Client: The target is a DNA binding protein, or possibly one domain of it: MAWQAVHMASSDINLEAADMISAAIERSDTSRAEVATLTGIPLTTLRRKLMGRSPVNIEDIFLIAGALGIPPVSITPDVLTSEAAA

The starting design is a 91-residue minibinder: SNMTPAEKKKKMIEDIAKVEKLIKEVKAKLEAKIAAGLGGEPKVVYATEIFNWLVENANQNVEKYGDDPAQLIGLLAIIIDALEKTKALLD

Co-folded model of the target and the binder:
Amino acid sequence: MAWQAVHMASSDINLEAADMISAAIERSDTSRAEVATLTGIPLTTLRRKLMGRSPVNIEDIFLIAGALGIPPVSITPDVLTSEAAA
Amino acid sequence: SNMTPAEKKKKMIEDIAKVEKLIKEVKAKLEAKIAAGLGGEPKVVYATEIFNWLVENANQNVEKYGDDPAQLIGLLAIIIDALEKTKALLD
Repeated sequence: MAWQAVHMASSDINLEAADMISAAIERSDTSRAEVATLTGIPLTTLRRKLMGRSPVNIEDIFLIAGALGIPPVSITPDVLTSEAAA
Repeated sequence: SNMTPAEKKKKMIEDIAKVEKLIKEVKAKLEAKIAAGLGGEPKVVYATEIFNWLVENANQNVEKYGDDPAQLIGLLAIIIDALEKTKALLD
């Protein structure tokens, strides 16, 4: 199945997701290295994603939320979880 | 965990159909806003960015996990919730 986008996606959404994930890891008892182990995302790749140098996708959010034991929606971009979109 | 493999496959098929319906609905709303000259409105710009990101992820996840209903259901739940919120934002 191949659905069509309306316009080119902005890279800003990826940075927003990266900031949310970074904050969640910092609030947790789980290190970035432990998150990498638990998710199967190589640590170097995880670091690039959190710095905004690689895309953050929904698979990443799902895996990281599972590793941290938190709801996936708590580390998604603000439009998905905040009143700012209203 | 509580679902049989057959039930998971049925749920996956239902969720794919729901994603398809929501994508069509949100796309139509975005195209209508753009056609009405509202494409530059902050809400519409933001909704377009989220929509395009969700479409890209939906395509990738279905391609990668189409034979893994348990995994795909979890990913699609996030996409469905986000599409519903994006649709509501455009009301």

What site does it cover?

Consultant: It covers the target's N-terminal loop around W3 and V6, a helical surface including I13, I58 and F62, and a loop near V79. All the structures and effects on binding I describe are computed predictions, not laboratory measurements.

Client: Take the best design so far as each mutant's parent. Does changing the binder's I to V at position 16 weaken the interaction?

Consultant: Yes, the predicted interaction weakens. I16, in the binder's first helix, rests against target W3. Valine is a carbon shorter and may cover that ring less well, but the mutant cannot be placed reliably, so its contacts are unknown.

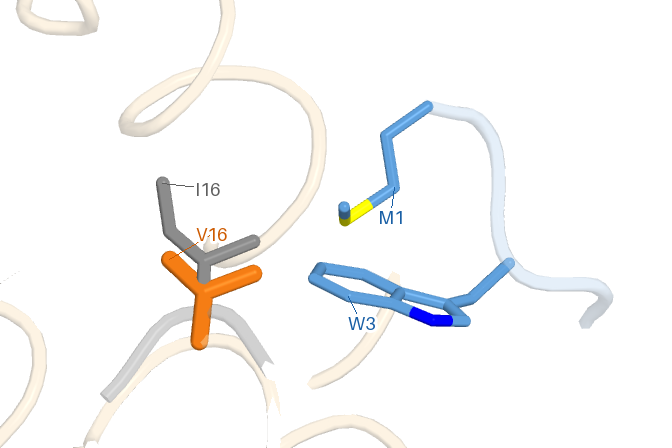
I to V at position 16 near target M1 and W3, with the old side chain gray, the new one orange and target residues blue. In every panel, a dashed line is a polar contact in that particular model; a bond that most other predictions lack is treated as absent in the text.

Client: Does K to L at position 27 make this a better binder?

Consultant: No, it is predicted to be worse. K27, further along the first helix, lies against target V6. Leucine offers a hydrocarbon surface without a charged tip, perhaps a poor fit for a partly exposed spot. Its own contacts are uncertain.

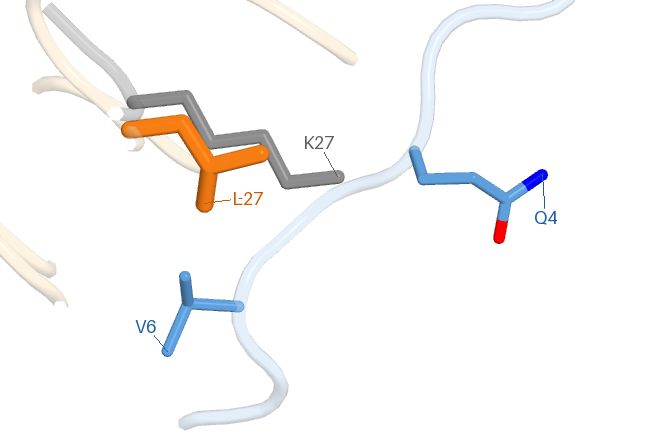
K to L at position 27, beside target Q4 and V6.

Client: Is the binder better or worse with F to Y at position 51 and E to D at position 56?

Consultant: Worse, by prediction. In the second helix, F51 meets target A5 and V6, while E56 has no lasting target contact. The mutant has no dependable placement. Tyrosine may push a hydroxyl into a nonpolar contact, and aspartate is less suited to helices, but the two effects cannot be separated.

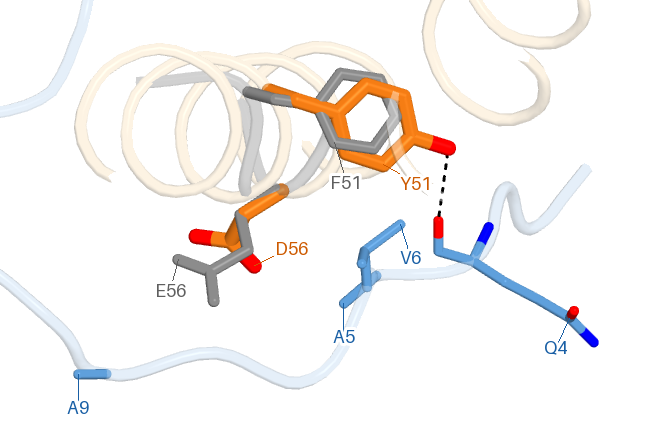
F to Y at position 51 and E to D at position 56, with target Q4, A5, V6 and A9.

Client: Evaluate the effect on affinity of I to W at position 78 with L to Y at position 89.

Consultant: Predicted affinity decreases. In the third helix, I78 fits against target I58, F62 and P72, while L89 grazes target V79. Tryptophan could crowd that hydrophobic patch, though the mutant's arrangement is unclear and the tyrosine may contribute.

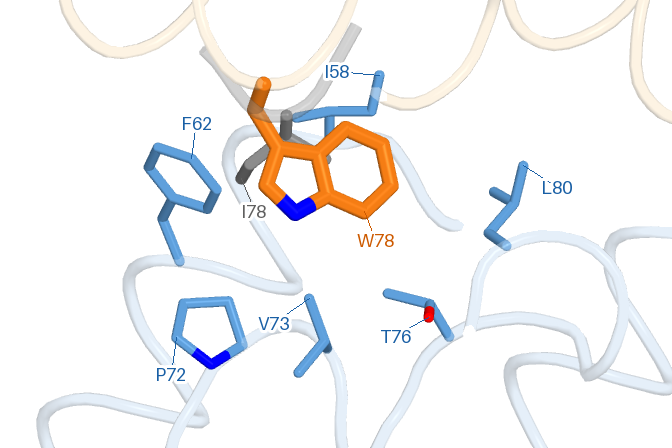
I to W at position 78, among target I58, F62, P72 and T76.

Client: Does Y to P at position 46 weaken the interaction?

Consultant: Yes, it is expected to. Binder Y46 hydrogen-bonds to target E16 and touches V79. Proline cannot make that bond and, lacking a backbone amide hydrogen, may disturb the second helix. No trustworthy bound structure emerges.

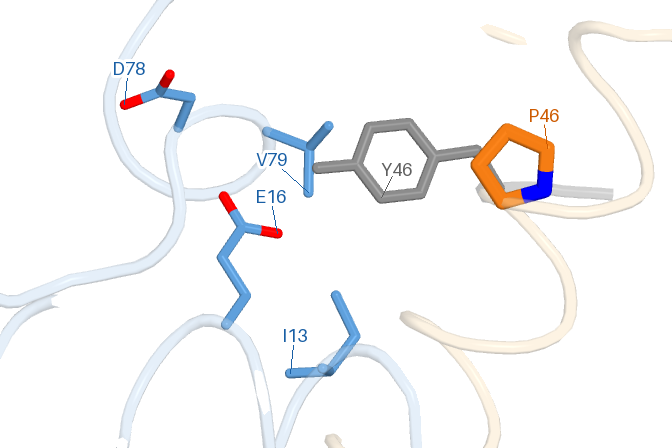
Y to P at position 46, near target I13, E16 and V79.

Client: Do A to L at position 58 and Y to E at position 65 make a better binder?

Consultant: No, the prediction is a worse one. Binder A58 sits against target W3, and Y65 touches and hydrogen-bonds to target E59. Leucine might crowd the tryptophan, and glutamate might repel E59. Either could explain the loss; the new contacts are unresolved.

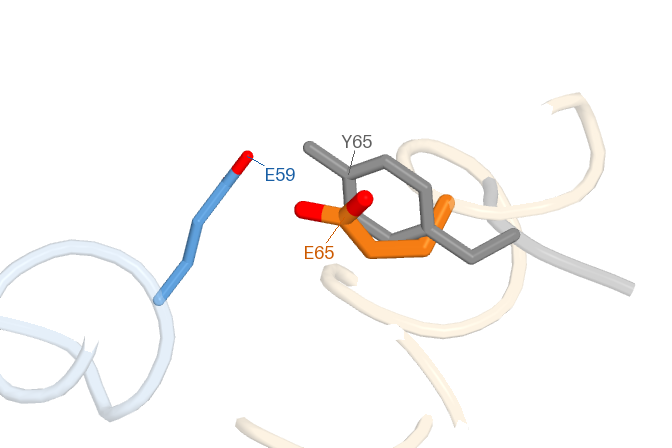
Y to E at position 65, overlaid on the parent's pose beside target E59.

Client: Assess whether E to Y at position 20 with W to N at position 53 gives a better or worse binder.

Consultant: A worse binder, as modelled. E20 lies against target W3. Binder W53 nestles among target I13, N57, I58, I61 and P77 and hydrogen-bonds to the V56 backbone. Asparagine probably cannot fill that space, but the mutant's position is uncertain and the tyrosine could also matter.

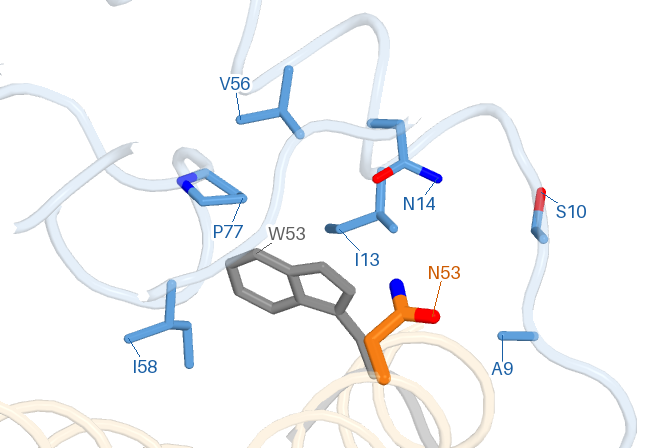
W to N at position 53, overlaid on the parent's pose with target I13, V56, I58 and P77.

Client: What does A to R at position 82 do to affinity?

Consultant: Predicted affinity increases greatly. A82, in the third helix, touches only target L80. Arginine stretches along target T76, P77 and D78 and hydrogen-bonds to the backbone of V73, T76 and P77. Its length and hydrogen-bond donors seem well matched to the carbonyls there. Binder Y46 also gains contact with target I13, S82 and A84, while N52 loses its bond to the target's H7 backbone. This mutant becomes the parent.

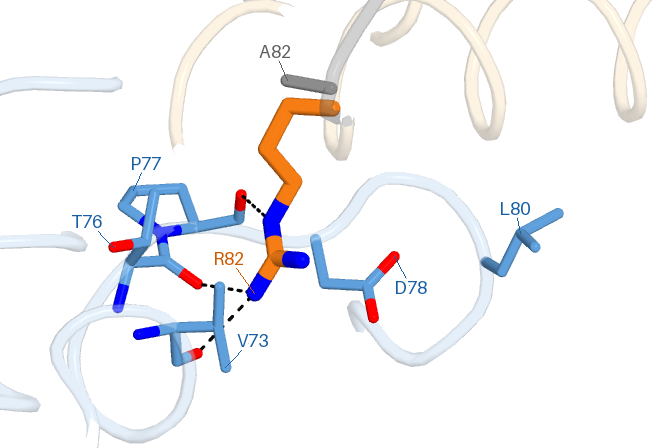
A to R at position 82, with target V73, T76, P77, D78 and L80.

Client: Do P to L at position 42 and W to H at position 53 weaken the interaction?

Consultant: Yes, the modelled interaction is far weaker. P42 only brushes target A84, whereas W53 fills its pocket, which now also involves target T76. Histidine is aromatic but smaller and more polar, a plausible cause. However, the mutant has no reliable placement, and replacing the proline may matter too.

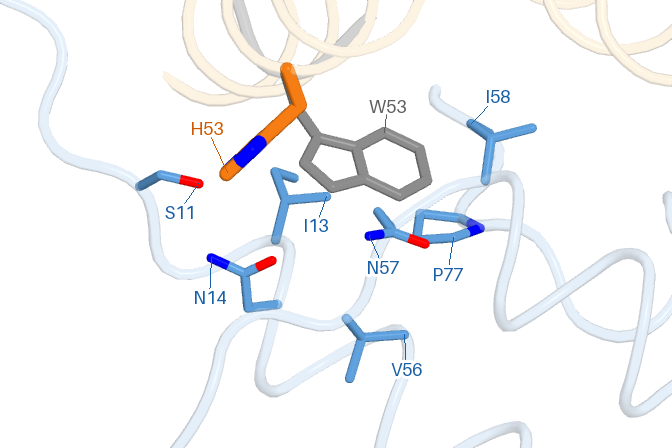
W to H at position 53, overlaid on the parent's pose among target I13, N57, I58 and P77.

Client: Does M to R at position 12 with W to Q at position 53 improve the binder?

Consultant: No, it is predicted to be much worse. Binder M12 has no consistent target partner. Glutamine can donate a hydrogen bond, as W53 does, but lacks the broad ring between target I13 and I58. The new contacts are unknown. Losing tryptophan is the likely problem, although these paired changes do not isolate it.

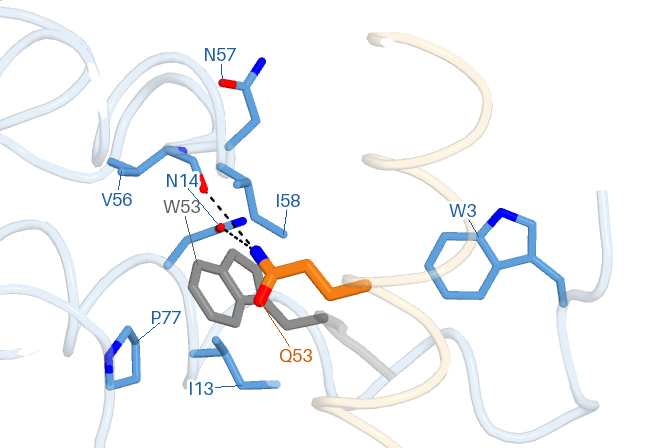
W to Q at position 53, near target I13, V56, I58 and P77.

Client: Does Y to L at position 46 leave a better or a worse binder?

Consultant: Neither; predicted binding stays comparable. The parent's Y46 reaches target I13, E16, V79, S82, A84 and A85. Leucine keeps only V79 and loses the E16 hydrogen bond, while binder R82 gains a salt bridge to target D78. The tyrosine's contacts look dispensable here, suggesting that proline's earlier cost comes from the backbone. The parent stays.

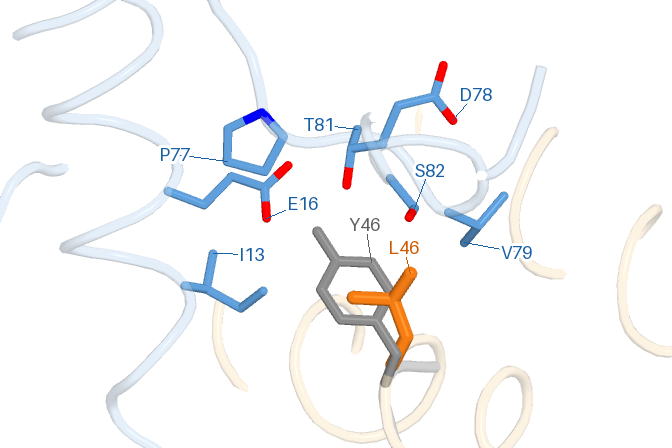
Y to L at position 46, with target I13, E16, V79 and S82.

Client: Evaluate the effect of I to M at position 78 on affinity.

Consultant: Computed affinity falls sharply. I78 sits against target I58, F62, P72 and T76; with methionine, no convincing complex emerges. Both residues are hydrophobic, so this patch probably needs isoleucine's compact, branched shape rather than a longer, flexible chain.

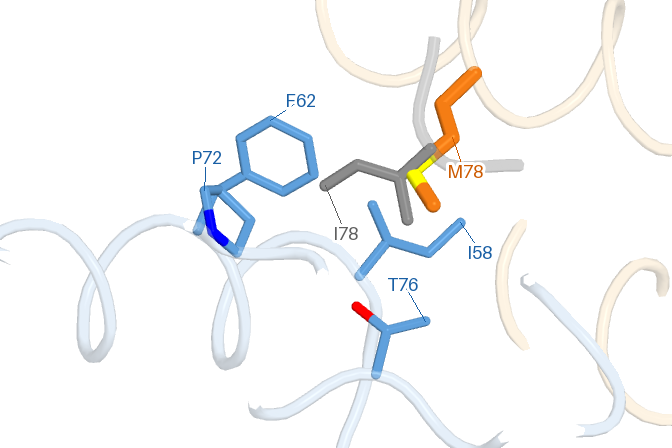
I to M at position 78, among target I58, F62, P72 and T76.

Client: Do I to L at position 50 and Q to M at position 71 weaken the interaction?

Consultant: No, the predicted interaction tightens. Like I50, leucine contacts target I13 and V79, but it gives up P77 and D78. Q71 only skims target F62, whereas methionine settles against it, plausibly a better partner for an aromatic ring. Binder L75 gains contact with target E59, and R82 forms a salt bridge with target D78 as K85 leaves that residue. Neither change can be credited alone, and both join R82 in the new parent.

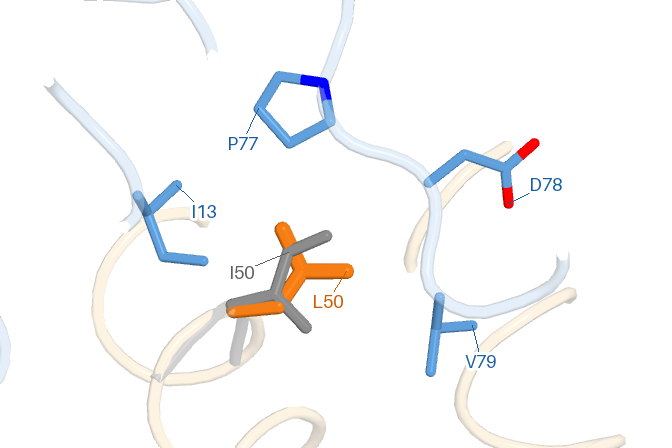
I to L at position 50, with target I13, P77, D78 and V79.

Client: Does K to E at position 27 make this a better binder?

Consultant: No, it is predicted to be about the same. In this parent K27 only grazes target Q4, A5 and V6, and glutamate grazes V6. Either charge seems acceptable. Leucine's poorer result could reflect a preference for polarity, or simply its different parent. K27 stays.

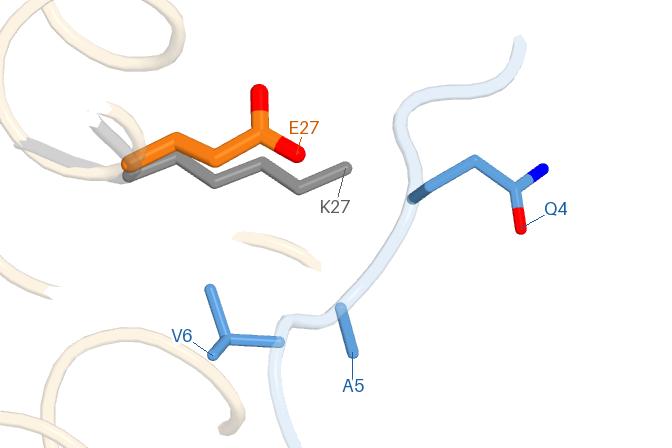
K to E at position 27, beside target Q4, A5 and V6.

Client: Is it better or worse with I to V at position 23 and D to E at position 81?

Consultant: Neither; expected binding is comparable. Valine retains the contact with target W3, and glutamate the one with target V73, so these conservative changes appear to preserve the fit. Binder Y46 trades target A84 and A85 for D78, K85 gains a salt bridge to that aspartate, and L89 loses target L80. Neither change is kept.

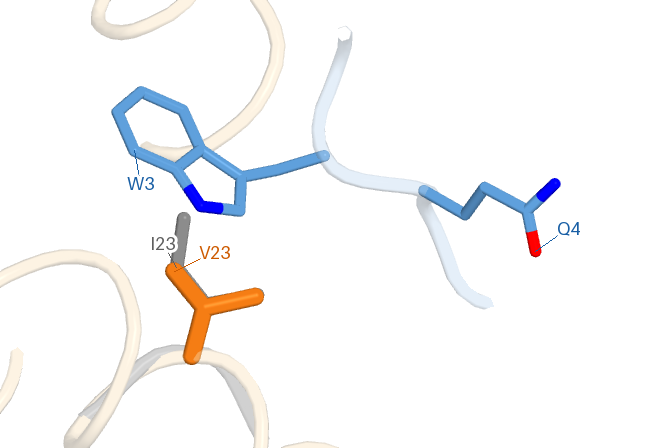
I to V at position 23, beside target W3 and Q4.

Client: How does Y to N at position 46 affect affinity?

Consultant: There is no discernible predicted effect. Asparagine gives up tyrosine's broad contacts and only brushes target V79 and S82. Target D78 switches its salt bridge from binder R82 to K85 and meets binder L50, while K85 leaves target L80. Again the ring seems unnecessary, but the parent is unchanged.

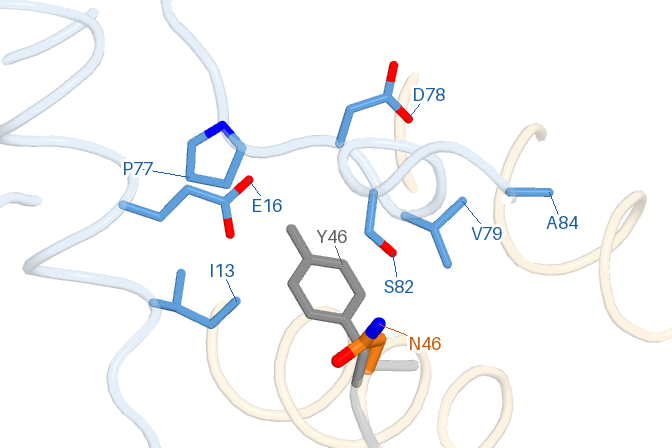
Y to N at position 46, with target E16, D78, V79 and S82.

Client: Do K to F at position 43 and T to F at position 48 weaken the interaction?

Consultant: No, the modelled interaction is essentially unaffected. F43 touches target A85 just as lysine does. T48 meets target V6 and M8, whereas F48 keeps only M8. The larger rings apparently find little extra to hold near the target's ends, and neither is carried forward.

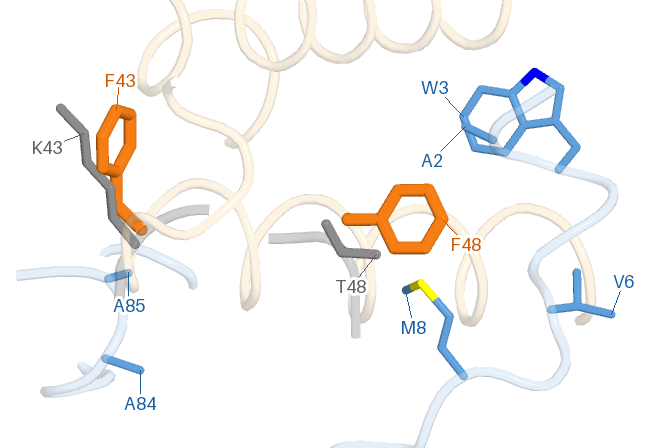
K to F at position 43 and T to F at position 48, with target V6, M8, A84 and A85.

Client: Which design is best overall?

Consultant: The one with A to R at position 82, I to L at position 50 and Q to M at position 71, predicted to bind far better than the start: SNMTPAEKKKKMIEDIAKVEKLIKEVKAKLEAKIAAGLGGEPKVVYATELFNWLVENANQNVEKYGDDPAMLIGLLAIIIDRLEKTKALLD

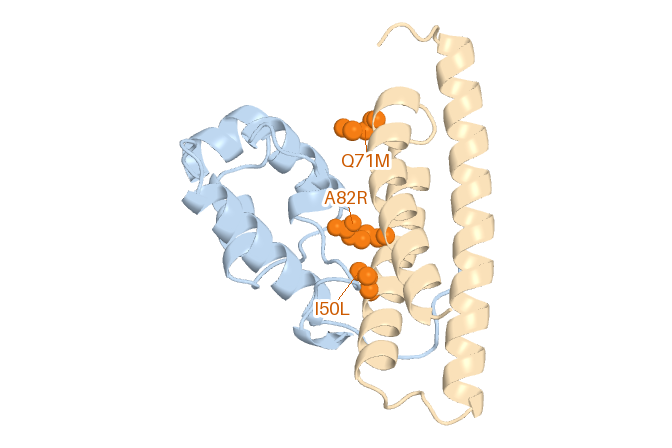
The final complex, with the target pale blue, the binder pale orange and side chains differing from the start as orange spheres.

Client: What does this target want from a binder?

Consultant: The predictions most clearly favor arginine at binder position 82, reaching the target backbone at V73, T76 and P77, and isoleucine at 78, against target I58 and F62. They also favor L50 with M71 and, judging from paired changes, tryptophan at 53. Along the target's N-terminal loop they support keeping binder I16 and, less certainly, F51 and A58.

Position 27 accepts either charge, and 46 accepts leucine or asparagine despite the lost contacts. The predictions argue against proline at 46, leucine at 27, smaller residues at 16 or 53, and longer or bulkier ones at 78.